Antibody recognition of a dimethylsulfoniopropionate lyase family protein

The surface this antibody Fv covers is a patchwork of strands and loops on a bacterial dimethylsulfoniopropionate lyase family protein. It offers a proline-containing loop with accessible backbone, nonpolar patches of valine and aromatic residues, and scattered charges.

Target sequence: MKKDIKYSVEVKDGYAFKGVGGLVIRTIHPEVNGSDQLGMGVVYMYPGEELPPHSHFNEEAYFILSGEGYMTVDDEEIELKKNLSVYMPAESVHYTKNTGNEPLIFICALSPAPIAK

Starting antibody: VH: QVQLQESGPGLVKPSETLSLTCTVSGGSMRGWTFSWIRQPPGKGLEWIGYIDSDGNTNYNPSLKSRVTISVDTAKNQFSLNLNSVTAADTAVYYCAREVGYIRNDVFIKGILDVWGQGTPVTVSS VL: DIVMTQSPLSLPVTPGEPASMSCRSSQSLLFSEDIYVLDWYLQKPGQSPQLLIYLASNRYSGVSDRFSGSGSGTNFTLKISRVEAEDVGVYYCMQYLQLPLTFGPGTKVDIK

Predicted complex (target, then binder):
Amino acid sequence: MKKDIKYSVEVKDGYAFKGVGGLVIRTIHPEVNGSDQLGMGVVYMYPGEELPPHSHFNEEAYFILSGEGYMTVDDEEIELKKNLSVYMPAESVHYTKNTGNEPLIFICALSPAPIAK
Amino acid sequence: QVQLQESGPGLVKPSETLSLTCTVSGGSMRGWTFSWIRQPPGKGLEWIGYIDSDGNTNYNPSLKSRVTISVDTAKNQFSLNLNSVTAADTAVYYCAREVGYIRNDVFIKGILDVWGQGTPVTVSS
Amino acid sequence: DIVMTQSPLSLPVTPGEPASMSCRSSQSLLFSEDIYVLDWYLQKPGQSPQLLIYLASNRYSGVSDRFSGSGSGTNFTLKISRVEAEDVGVYYCMQYLQLPLTFGPGTKVDIK
């Protein structure tokens, strides 16, 4: 059976949903572009929004595109700034907050891709 | 690593107020929710209530009329006041930290991942 | 309130052998799909409770793979594949599906 794969997806064509901590636009995912293991999207967290302390099975990385924020990863405190990469091992406990006055915008990448609702 | 430590008087007289403090060390309270749980001698665990770092609370209905939980984020502490105590309030009091889990794009509460060592409180004349 | 019950309340065990205990809730602990908000805690003698299993079947970080959780709906099981002396203590199940949080009465595990 031939699998339909989209090799590129613009953010405007991604799957958008209101996540726990902000707007998520999923662009690389089995159900969006036909990827196998990779998940990737863009997250928009507005001022004062936060993603409460949580864990999950997937390892995860953020890349900060713009804005200011605060994170913890397994209780290590991290100040978020443009061009920062953050790694969250599988099952790590992490917390994210937009601490600035502008949107906190970052790429999120996960392996395996999250199970969609 | 994050540690929780309960402190307060070990002996309280009937009809008085039990006051306890939980101090958070090795990490911040920012974004976290914290619970008080108690265990009477030789018995099981009873949840008292929780507070988040913004001061929002929820209390066990069985205790709601007598309990107040407060937070002082500047001191990295949260506190329990239980009014009008009786012998039935004799217990070990624990504080605990809550963490969530994300699965299927949903945030799920329900994990108390860090507990204090507990502080025994006796209510006696 | 969701009432939690556990059986047996007392479980004498022999080191090296398997052990099993159950927890039952007065209503389903289903949050959504196949997610059940049921946790297991161990309180060793003289210690505070420590998390073992969360969401019915997920082993907490650092917990031995001798422990496993299973179940659905209102009926849940914790198993120890090979009991060790350090497993002695009281095992509590807890639900966080709705407030107030409620614990089971505990299963006390002791060496025979």

The structures and binding outcomes described here are computational estimates, and none has been measured. Antibody residues are marked HC (heavy chain) or LC (light chain), and unmarked residues belong to the target. Numbering runs sequentially along each chain instead of following an antibody convention.

In the starting model, CDR-H3 lies along the target loop from Pro52 to Phe57, with HC Gly100 and HC Ile102 hydrogen-bonded to it, backbone to backbone. HC Arg97 forms a salt bridge with Asp75, and HC Asp105 with Arg26. CDR-H1 rests against Pro53, Tyr70 and Val93, while LC Tyr54 hydrogen-bonds to Glu91. This design is the first running best, and each candidate is built from the running best and compared with it.

1. The first candidate is HC Ser28→Arg + HC Phe107→His. The serine, in CDR-H1, grazes Tyr70 and Glu77, and the phenylalanine, in CDR-H3, lies against Val20, Pro52 and His54. The pair underperforms in silico. The arginine gains a salt bridge to Glu77, but the histidine loses contact with His54. A smaller, more polar ring may suit this largely nonpolar patch less well.

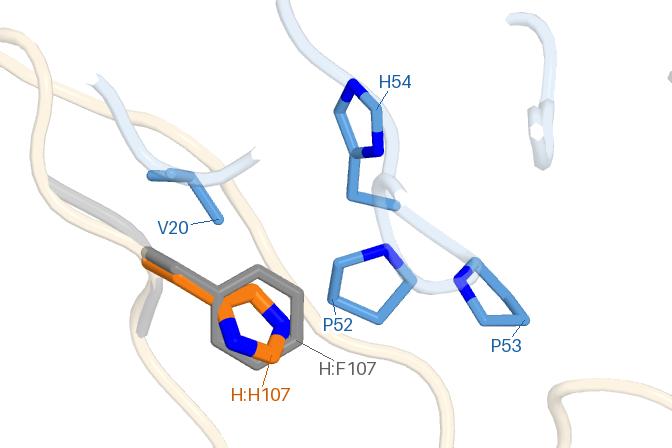
HC Phe107→His is shown with the old side chain in gray, the new one in orange, and target Val20, Pro52, Pro53 and His54 in blue. Each close-up shows one of several predicted models, with close polar atoms joined by dashes; only those that persist from model to model count as bonds in the text.

2. Next comes HC Arg30→Tyr + HC Gly31→Phe + HC Ile102→Val + HC Phe107→Asn. In CDR-H1, the arginine rests on Tyr70 and the glycine skirts Glu50, Pro53 and Tyr95; the isoleucine and phenylalanine both meet His54. This candidate underperforms by a wide margin in silico, and no reliable binding arrangement emerges. Added bulk in CDR-H1 or reduced nonpolar surface in CDR-H3 could be responsible.

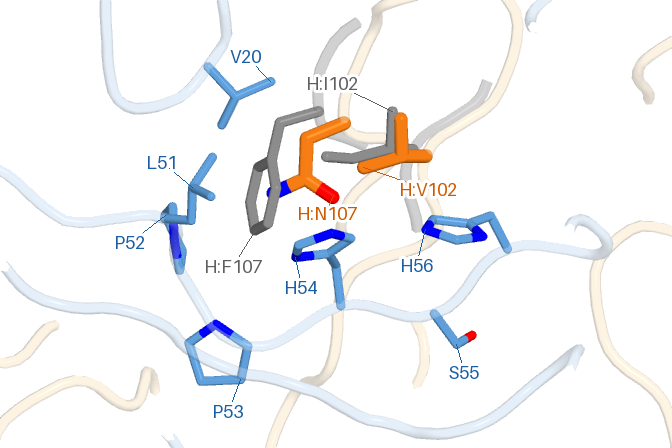
HC Ile102→Val + HC Phe107→Asn appear beside target Val20 and the stretch from Leu51 to His56.

3. HC Val99→Thr + HC Gly100→Thr alters adjacent CDR-H3 residues. The valine contacts Pro53, His54 and Val93, and the glycine pairs with the backbone of Pro53 and Ser55. In silico, the candidate underperforms severely. It cannot be placed on the target with confidence, so any explanation is tentative: one threonine brings a hydroxyl to a nonpolar contact, and the other may hinder the close approach of the backbones.

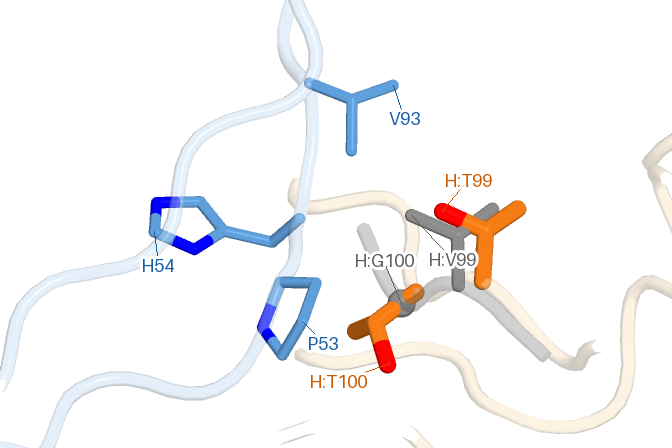
HC Val99→Thr + HC Gly100→Thr are drawn with target Pro53, His54 and Val93.

4. HC Ile102→Leu + HC Phe107→Tyr changes side chains that lie against His54, the phenylalanine also covering Val20 and Pro52. The result underperforms the running best in silico. The existing contacts survive, and the tyrosine adds a hydrogen bond to the Pro53 backbone, so contacts alone do not explain the decline. Altered branching, or the cost of stripping water from a hydroxyl, might contribute.

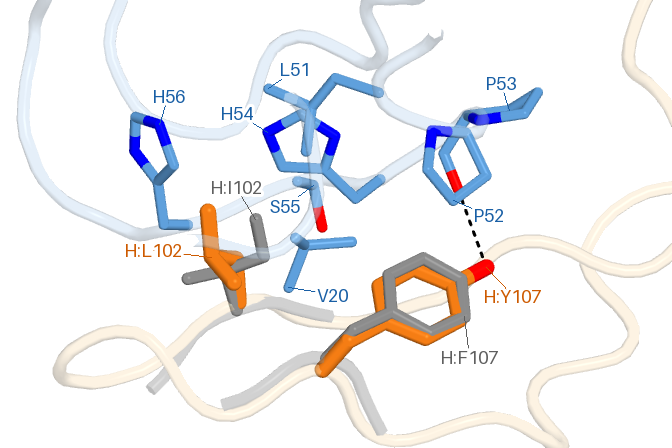
HC Ile102→Leu + HC Phe107→Tyr are seen near target Val20, Pro52, Pro53, His54 and Ser55.

5. In HC Arg30→Ile + HC Tyr101→Arg, the outgoing arginine touches Tyr70, while the CDR-H3 tyrosine lies on Ser55 and His56 and hydrogen-bonds to the Phe57 backbone. This combination underperforms in silico. The isoleucine reaches Tyr95 as well as Tyr70, but the new arginine only brushes His54 and Ser55. Losing the contacts of HC Tyr101 plausibly outweighs any gain in CDR-H1.

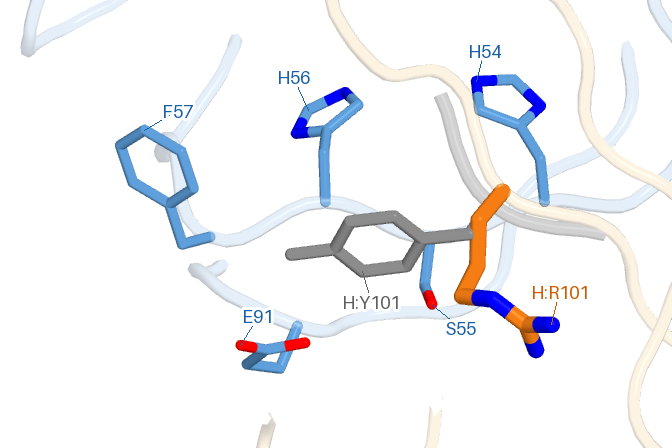
HC Tyr101→Arg is shown with target His54, Ser55, His56, Phe57 and Glu91.

6. This candidate carries HC Ser28→Asn + HC Arg30→Gln + HC Val106→Arg + HC Phe107→Tyr. The serine and arginine sit by Tyr70; in CDR-H3, the valine grazes Val20 and the phenylalanine presses against it. The candidate roughly matches the running best in silico and is not kept. The asparagine hydrogen-bonds to Tyr70 and Glu77, the glutamine meets Tyr95, and the new arginine stays peripheral. The tyrosine again bonds to the Pro53 backbone, and HC Ile102 picks up Val20. The added polar contacts may merely repay the cost of displacing water.

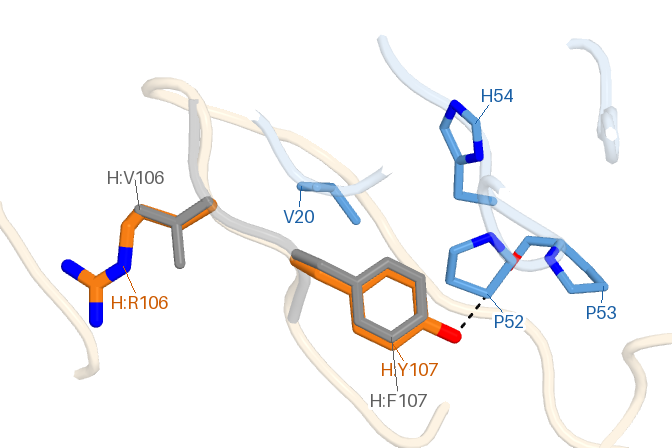
HC Val106→Arg + HC Phe107→Tyr appear with target Val20, Pro52, Pro53 and His54.

7. HC Asn104→Asp + HC Val106→Lys + LC Glu33→Asp + LC Ile35→Val spans CDR-H3 and CDR-L1. The asparagine lightly touches Ile115 and Lys117, the valine Val20, and the glutamate Lys117; the isoleucine has no lasting partner. Performance in silico is essentially unchanged, and the starting design stays. Of the new residues, only HC Asp104 even grazes the target, at Ile115, which suggests that these side chains contribute little in this pose.

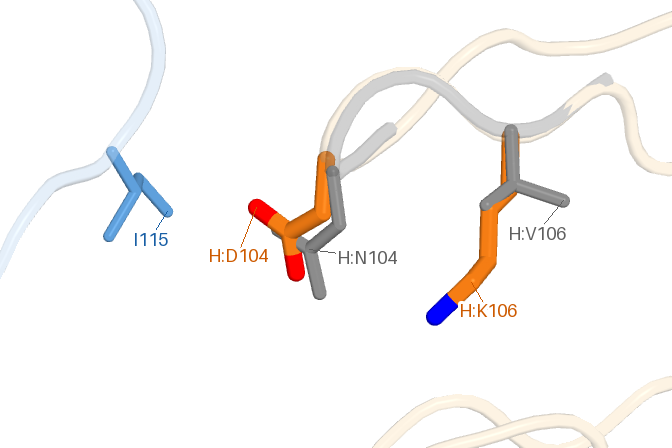
HC Asn104→Asp + HC Val106→Lys are drawn with target Ile115.

8. HC Gly100→Ser + HC Phe107→Trp enlarges both the glycine paired with the target backbone and the ring over Val20, Pro52 and His54. The candidate underperforms heavily in silico. The serine keeps the backbone bonds and touches His54, and the tryptophan extends to Leu51, but HC Val99 loses Pro53 and HC Asp105 loses Phe17. The extra volume seems to disturb neighboring contacts.

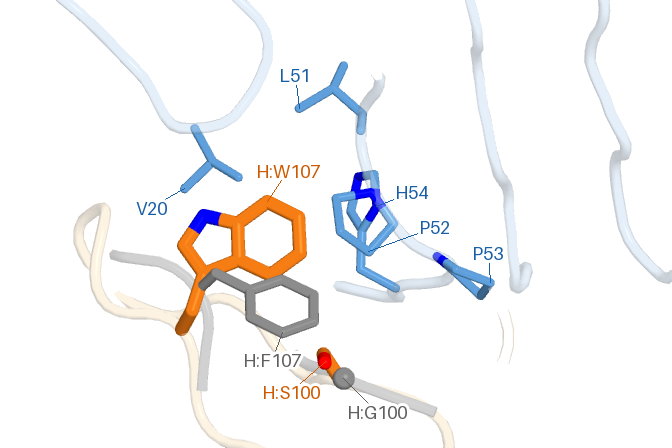
HC Gly100→Ser + HC Phe107→Trp are shown beside target Val20, Leu51, Pro52, Pro53 and His54.

9. HC Arg30→Met + LC Glu33→Asp replaces the arginine resting on Tyr70 and the glutamate that skims Lys117. This pair outperforms in silico and becomes the running best. The methionine lies against Tyr70 and Tyr95, whereas the aspartate makes no persistent contact. A flexible, uncharged chain on aromatic rings is the likelier source of the gain, since the LC substitution also appeared in the neutral seventh candidate, although neither is tested alone.

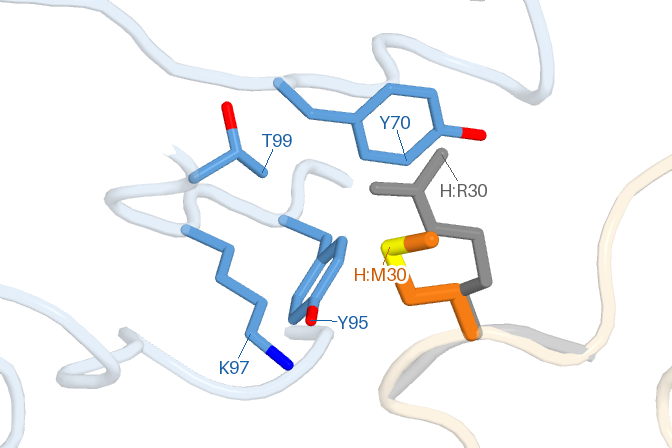
HC Arg30→Met is seen with target Tyr70, Tyr95, Lys97 and Thr99.

10. HC Ser28→Thr + HC Asp113→Tyr changes the serine loosely adjoining Tyr70 and Glu77, and a CDR-H3 aspartate with no stable target contact. In silico the candidate outperforms the running best, and both substitutions are carried forward. The threonine settles against Glu77, and the tyrosine just reaches Val93. Closer packing or the removal of a negative charge could account for the improvement.

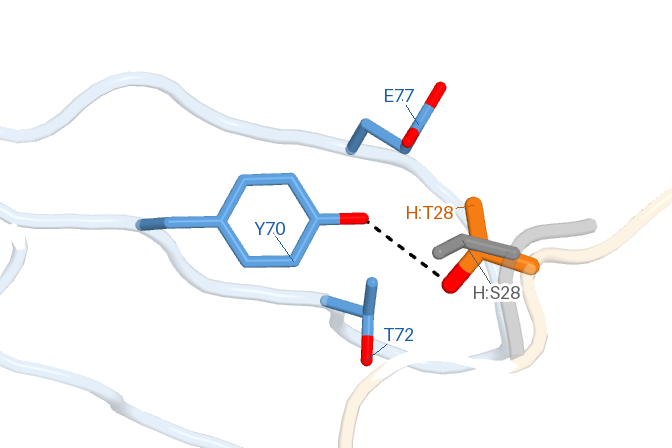
HC Ser28→Thr appears beside target Tyr70, Thr72 and Glu77.

11. With HC Met30→Ile + HC Asn104→Met, the residues replaced are the methionine on Tyr70 and Tyr95 and the asparagine, which now rests on Ile115. The pair underperforms in silico and is set aside. The isoleucine retains only Tyr95, and the new methionine finds no partner beyond Ile115. In this pose, the loss of Tyr70 apparently goes uncompensated.

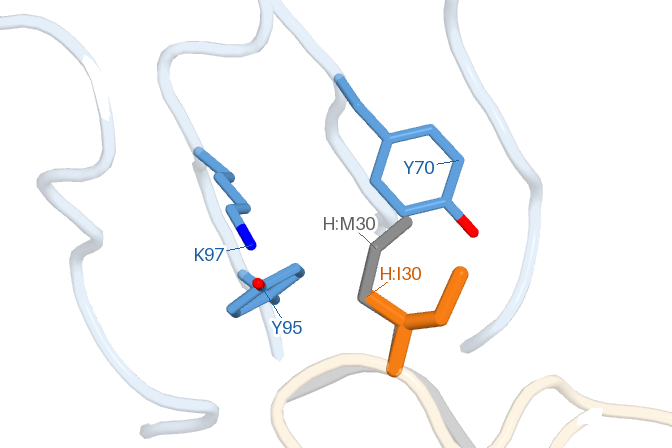
HC Met30→Ile is drawn with target Tyr70, Tyr95 and Lys97.

12. HC Met30→Ile + HC Trp32→Phe + HC Arg103→Leu + HC Asn104→Met repeats that pair, also changing the CDR-H1 tryptophan on Pro53 and Val93 and a CDR-H3 arginine without a steady partner. The combination outperforms in silico and takes over as the running best. The pose shifts: HC Met104 now lies against Phe17, Arg26, Ala116 and Lys117, and its backbone hydrogen-bonds to that of Val20. HC Leu103 covers Ile115, HC Ile30 sits on Tyr70, and HC Phe32 keeps the tryptophan's partners. Elsewhere, HC Ile102 gains Val20, HC Tyr113 closes on Val93, LC Ser61 bonds to Glu91, and HC Asp54 escapes the like charge of Glu50, although HC Gly100 and HC Tyr101 release Ser55. Comparison with the previous candidate suggests that the phenylalanine, the leucine or both let the methionine reach a site suited to its long nonpolar chain.

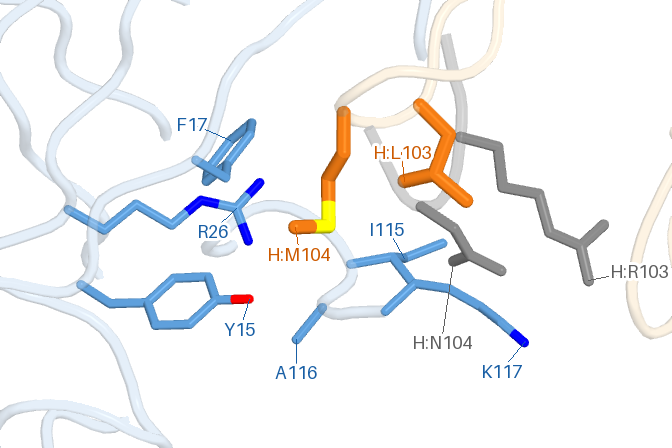
HC Arg103→Leu + HC Asn104→Met are shown with target Phe17, Arg26, Ile115, Ala116 and Lys117, the old binder laid onto the new pose.

13. The next set is HC Thr28→Lys + HC Gly100→Glu + HC Met104→Trp + HC Tyr113→Val. The threonine and glycine make backbone hydrogen bonds to Asp75 and Pro53 respectively, the methionine occupies the site by Phe17, and the tyrosine touches Val93. The candidate greatly underperforms in silico and yields no trustworthy pose. A charged side chain at the backbone pairing, or a rigid indole in the methionine's place, may be hard to accommodate, but the effects cannot be separated.

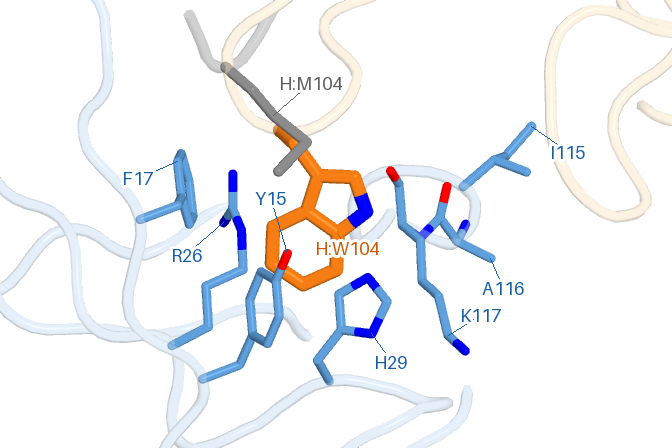
HC Met104→Trp appears among target Tyr15, Phe17, Arg26, His29 and Ile115 to Lys117.

14. HC Phe32→Trp + HC Asn56→Asp + HC Leu103→Lys + HC Met104→Asn replaces the ring on Pro53 and Val93, a CDR-H2 residue with no regular contact, the leucine on Ile115 and the methionine by Phe17. It underperforms in silico. The tryptophan keeps the ring's partners, but the aspartate and lysine find none, and the asparagine reaches only Ile115. HC Asp54 again sits near Glu50. The interface appears to slip toward its earlier arrangement, probably for want of the nonpolar pair in CDR-H3.

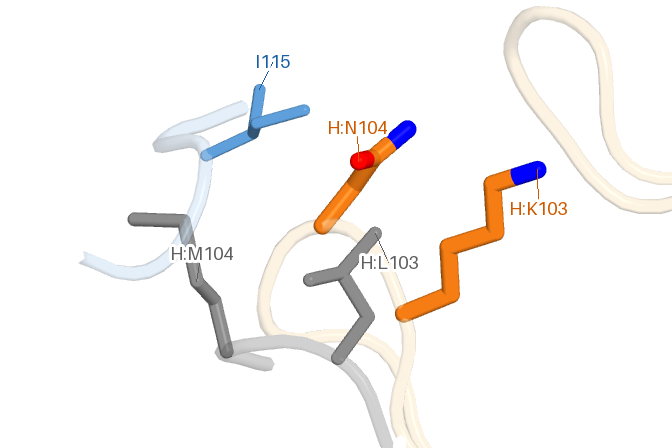
HC Leu103→Lys + HC Met104→Asn are drawn with target Ile115, the old binder superimposed on the new pose.

15. HC Gly27→Arg + HC Thr28→Val + HC Arg97→Gln + LC Ser61→Leu concerns the target's acidic residues. The glycine grazes Asp75, the threonine's backbone bonds to it, and the arginine forms a salt bridge with it; the CDR-L2 serine bonds to Glu91. In silico, this candidate underperforms by a large margin. The new arginine engages Asp74 and the valine meets Glu77, but the bonds to Asp75 vanish, the leucine touches Glu91 without bonding, and HC Ile30 loses Tyr70. Depriving carboxylates of polar partners is a likely cost.

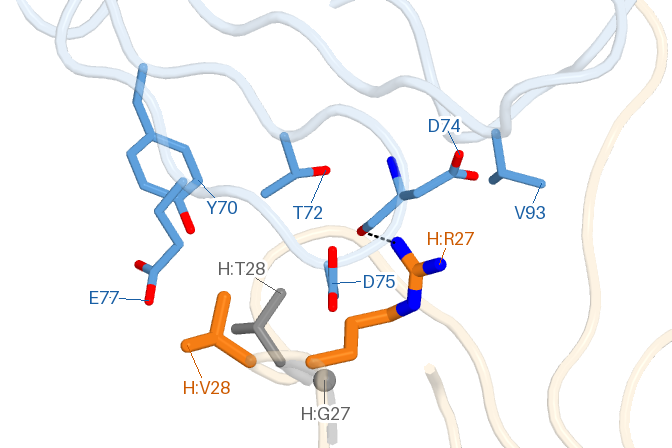
HC Gly27→Arg + HC Thr28→Val are seen with target Tyr70, Asp74, Asp75 and Glu77.

16. HC Met104→Asn + HC Tyr113→Asp puts the starting residues in place of the methionine by Phe17 and Arg26 and the tyrosine on Val93. The candidate underperforms sharply in silico. The pose shifts, leaving the asparagine on Ile115 and the aspartate scarcely touching Val93, while HC Val99, HC Ile102 and HC Leu103 lose His54, Val20 and Ile115 respectively. Other contacts form, but seemingly cannot replace the packing that the methionine and tyrosine together support.

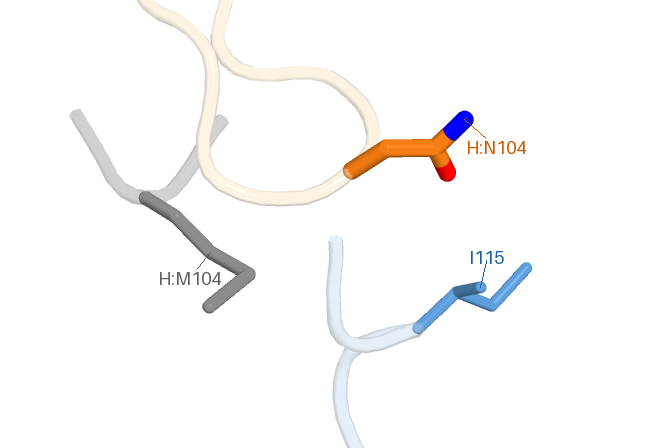
HC Met104→Asn is shown with target Ile115, the old binder overlaid on the new pose.

17. HC Phe32→Ile + LC Ser61→Asp exchanges the ring against Pro53 and Val93 and the serine bonded to Glu91. The pair strongly underperforms in silico, with no dependable model of the complex. Isoleucine may be a poor substitute for an aromatic face against proline, and aspartate could repel Glu91.

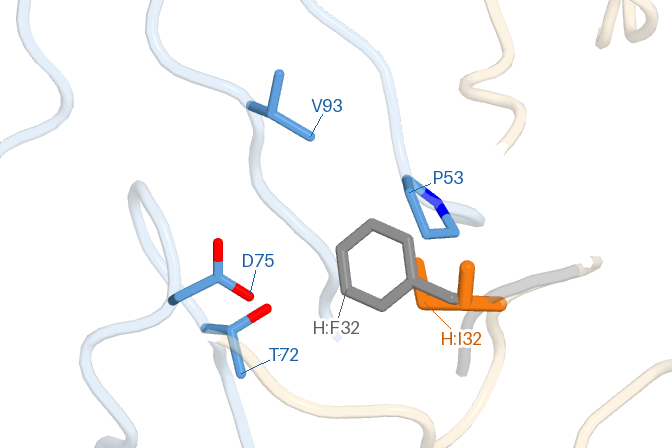
HC Phe32→Ile appears with target Pro53, Thr72, Asp75 and Val93, the variant laid onto the earlier design's pose.

The best design overall is candidate 12, which far outperforms the start in silico and has a confidently predicted interface. It carries HC Ser28→Thr + HC Arg30→Ile + HC Trp32→Phe + HC Arg103→Leu + HC Asn104→Met + HC Asp113→Tyr + LC Glu33→Asp. In its model, LC Asp33 forms a salt bridge with Lys117 that was absent when the substitution was introduced.

Final antibody: VH: QVQLQESGPGLVKPSETLSLTCTVSGGTMIGFTFSWIRQPPGKGLEWIGYIDSDGNTNYNPSLKSRVTISVDTAKNQFSLNLNSVTAADTAVYYCAREVGYILMDVFIKGILYVWGQGTPVTVSS VL: DIVMTQSPLSLPVTPGEPASMSCRSSQSLLFSDDIYVLDWYLQKPGQSPQLLIYLASNRYSGVSDRFSGSGSGTNFTLKISRVEAEDVGVYYCMQYLQLPLTFGPGTKVDIK

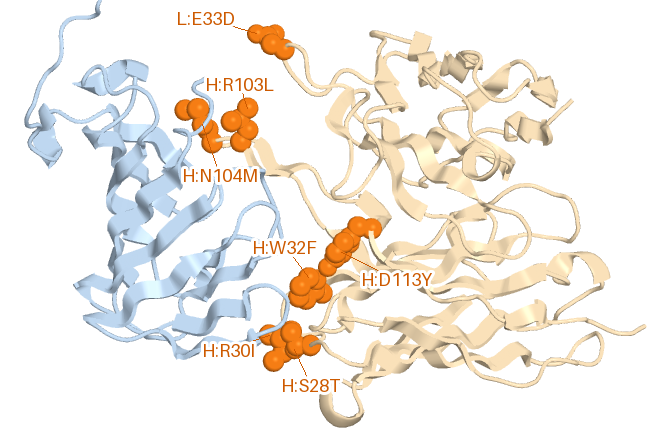
The whole final complex is shown with the target in pale blue, the binder in pale orange, and side chains that differ from the start as orange spheres.

The predictions favor a binder whose CDR-H3 pairs with the target backbone at Pro53 and surrounds that pairing with nonpolar side chains: HC Gly100, with HC Val99 on His54 and Val93, HC Ile102 on Val20 and His54, and HC Phe107 on Val20 and Pro52. They favor extending this surface with HC Leu103 on Ile115, a flexible HC Met104 by Phe17 and Arg26, and HC Tyr113 on Val93. In CDR-H1, the preferred set is a small HC Thr28, a nonpolar residue at HC position 30 against Tyr70, and an aromatic ring at HC position 32. Target charges are best met by complementary partners, with HC Arg97 at Asp75, LC Ser61 at Glu91 and LC Asp33 at Lys117.

The predictions disfavor candidates that add a side chain at HC position 100, return HC position 104 to asparagine, or remove the polar partners of Asp75 and Glu91, and no candidate replacing HC Phe107 comes out ahead. Because the substitutions come in groups, these preferences apply most safely to combinations whose residues fit the same pose.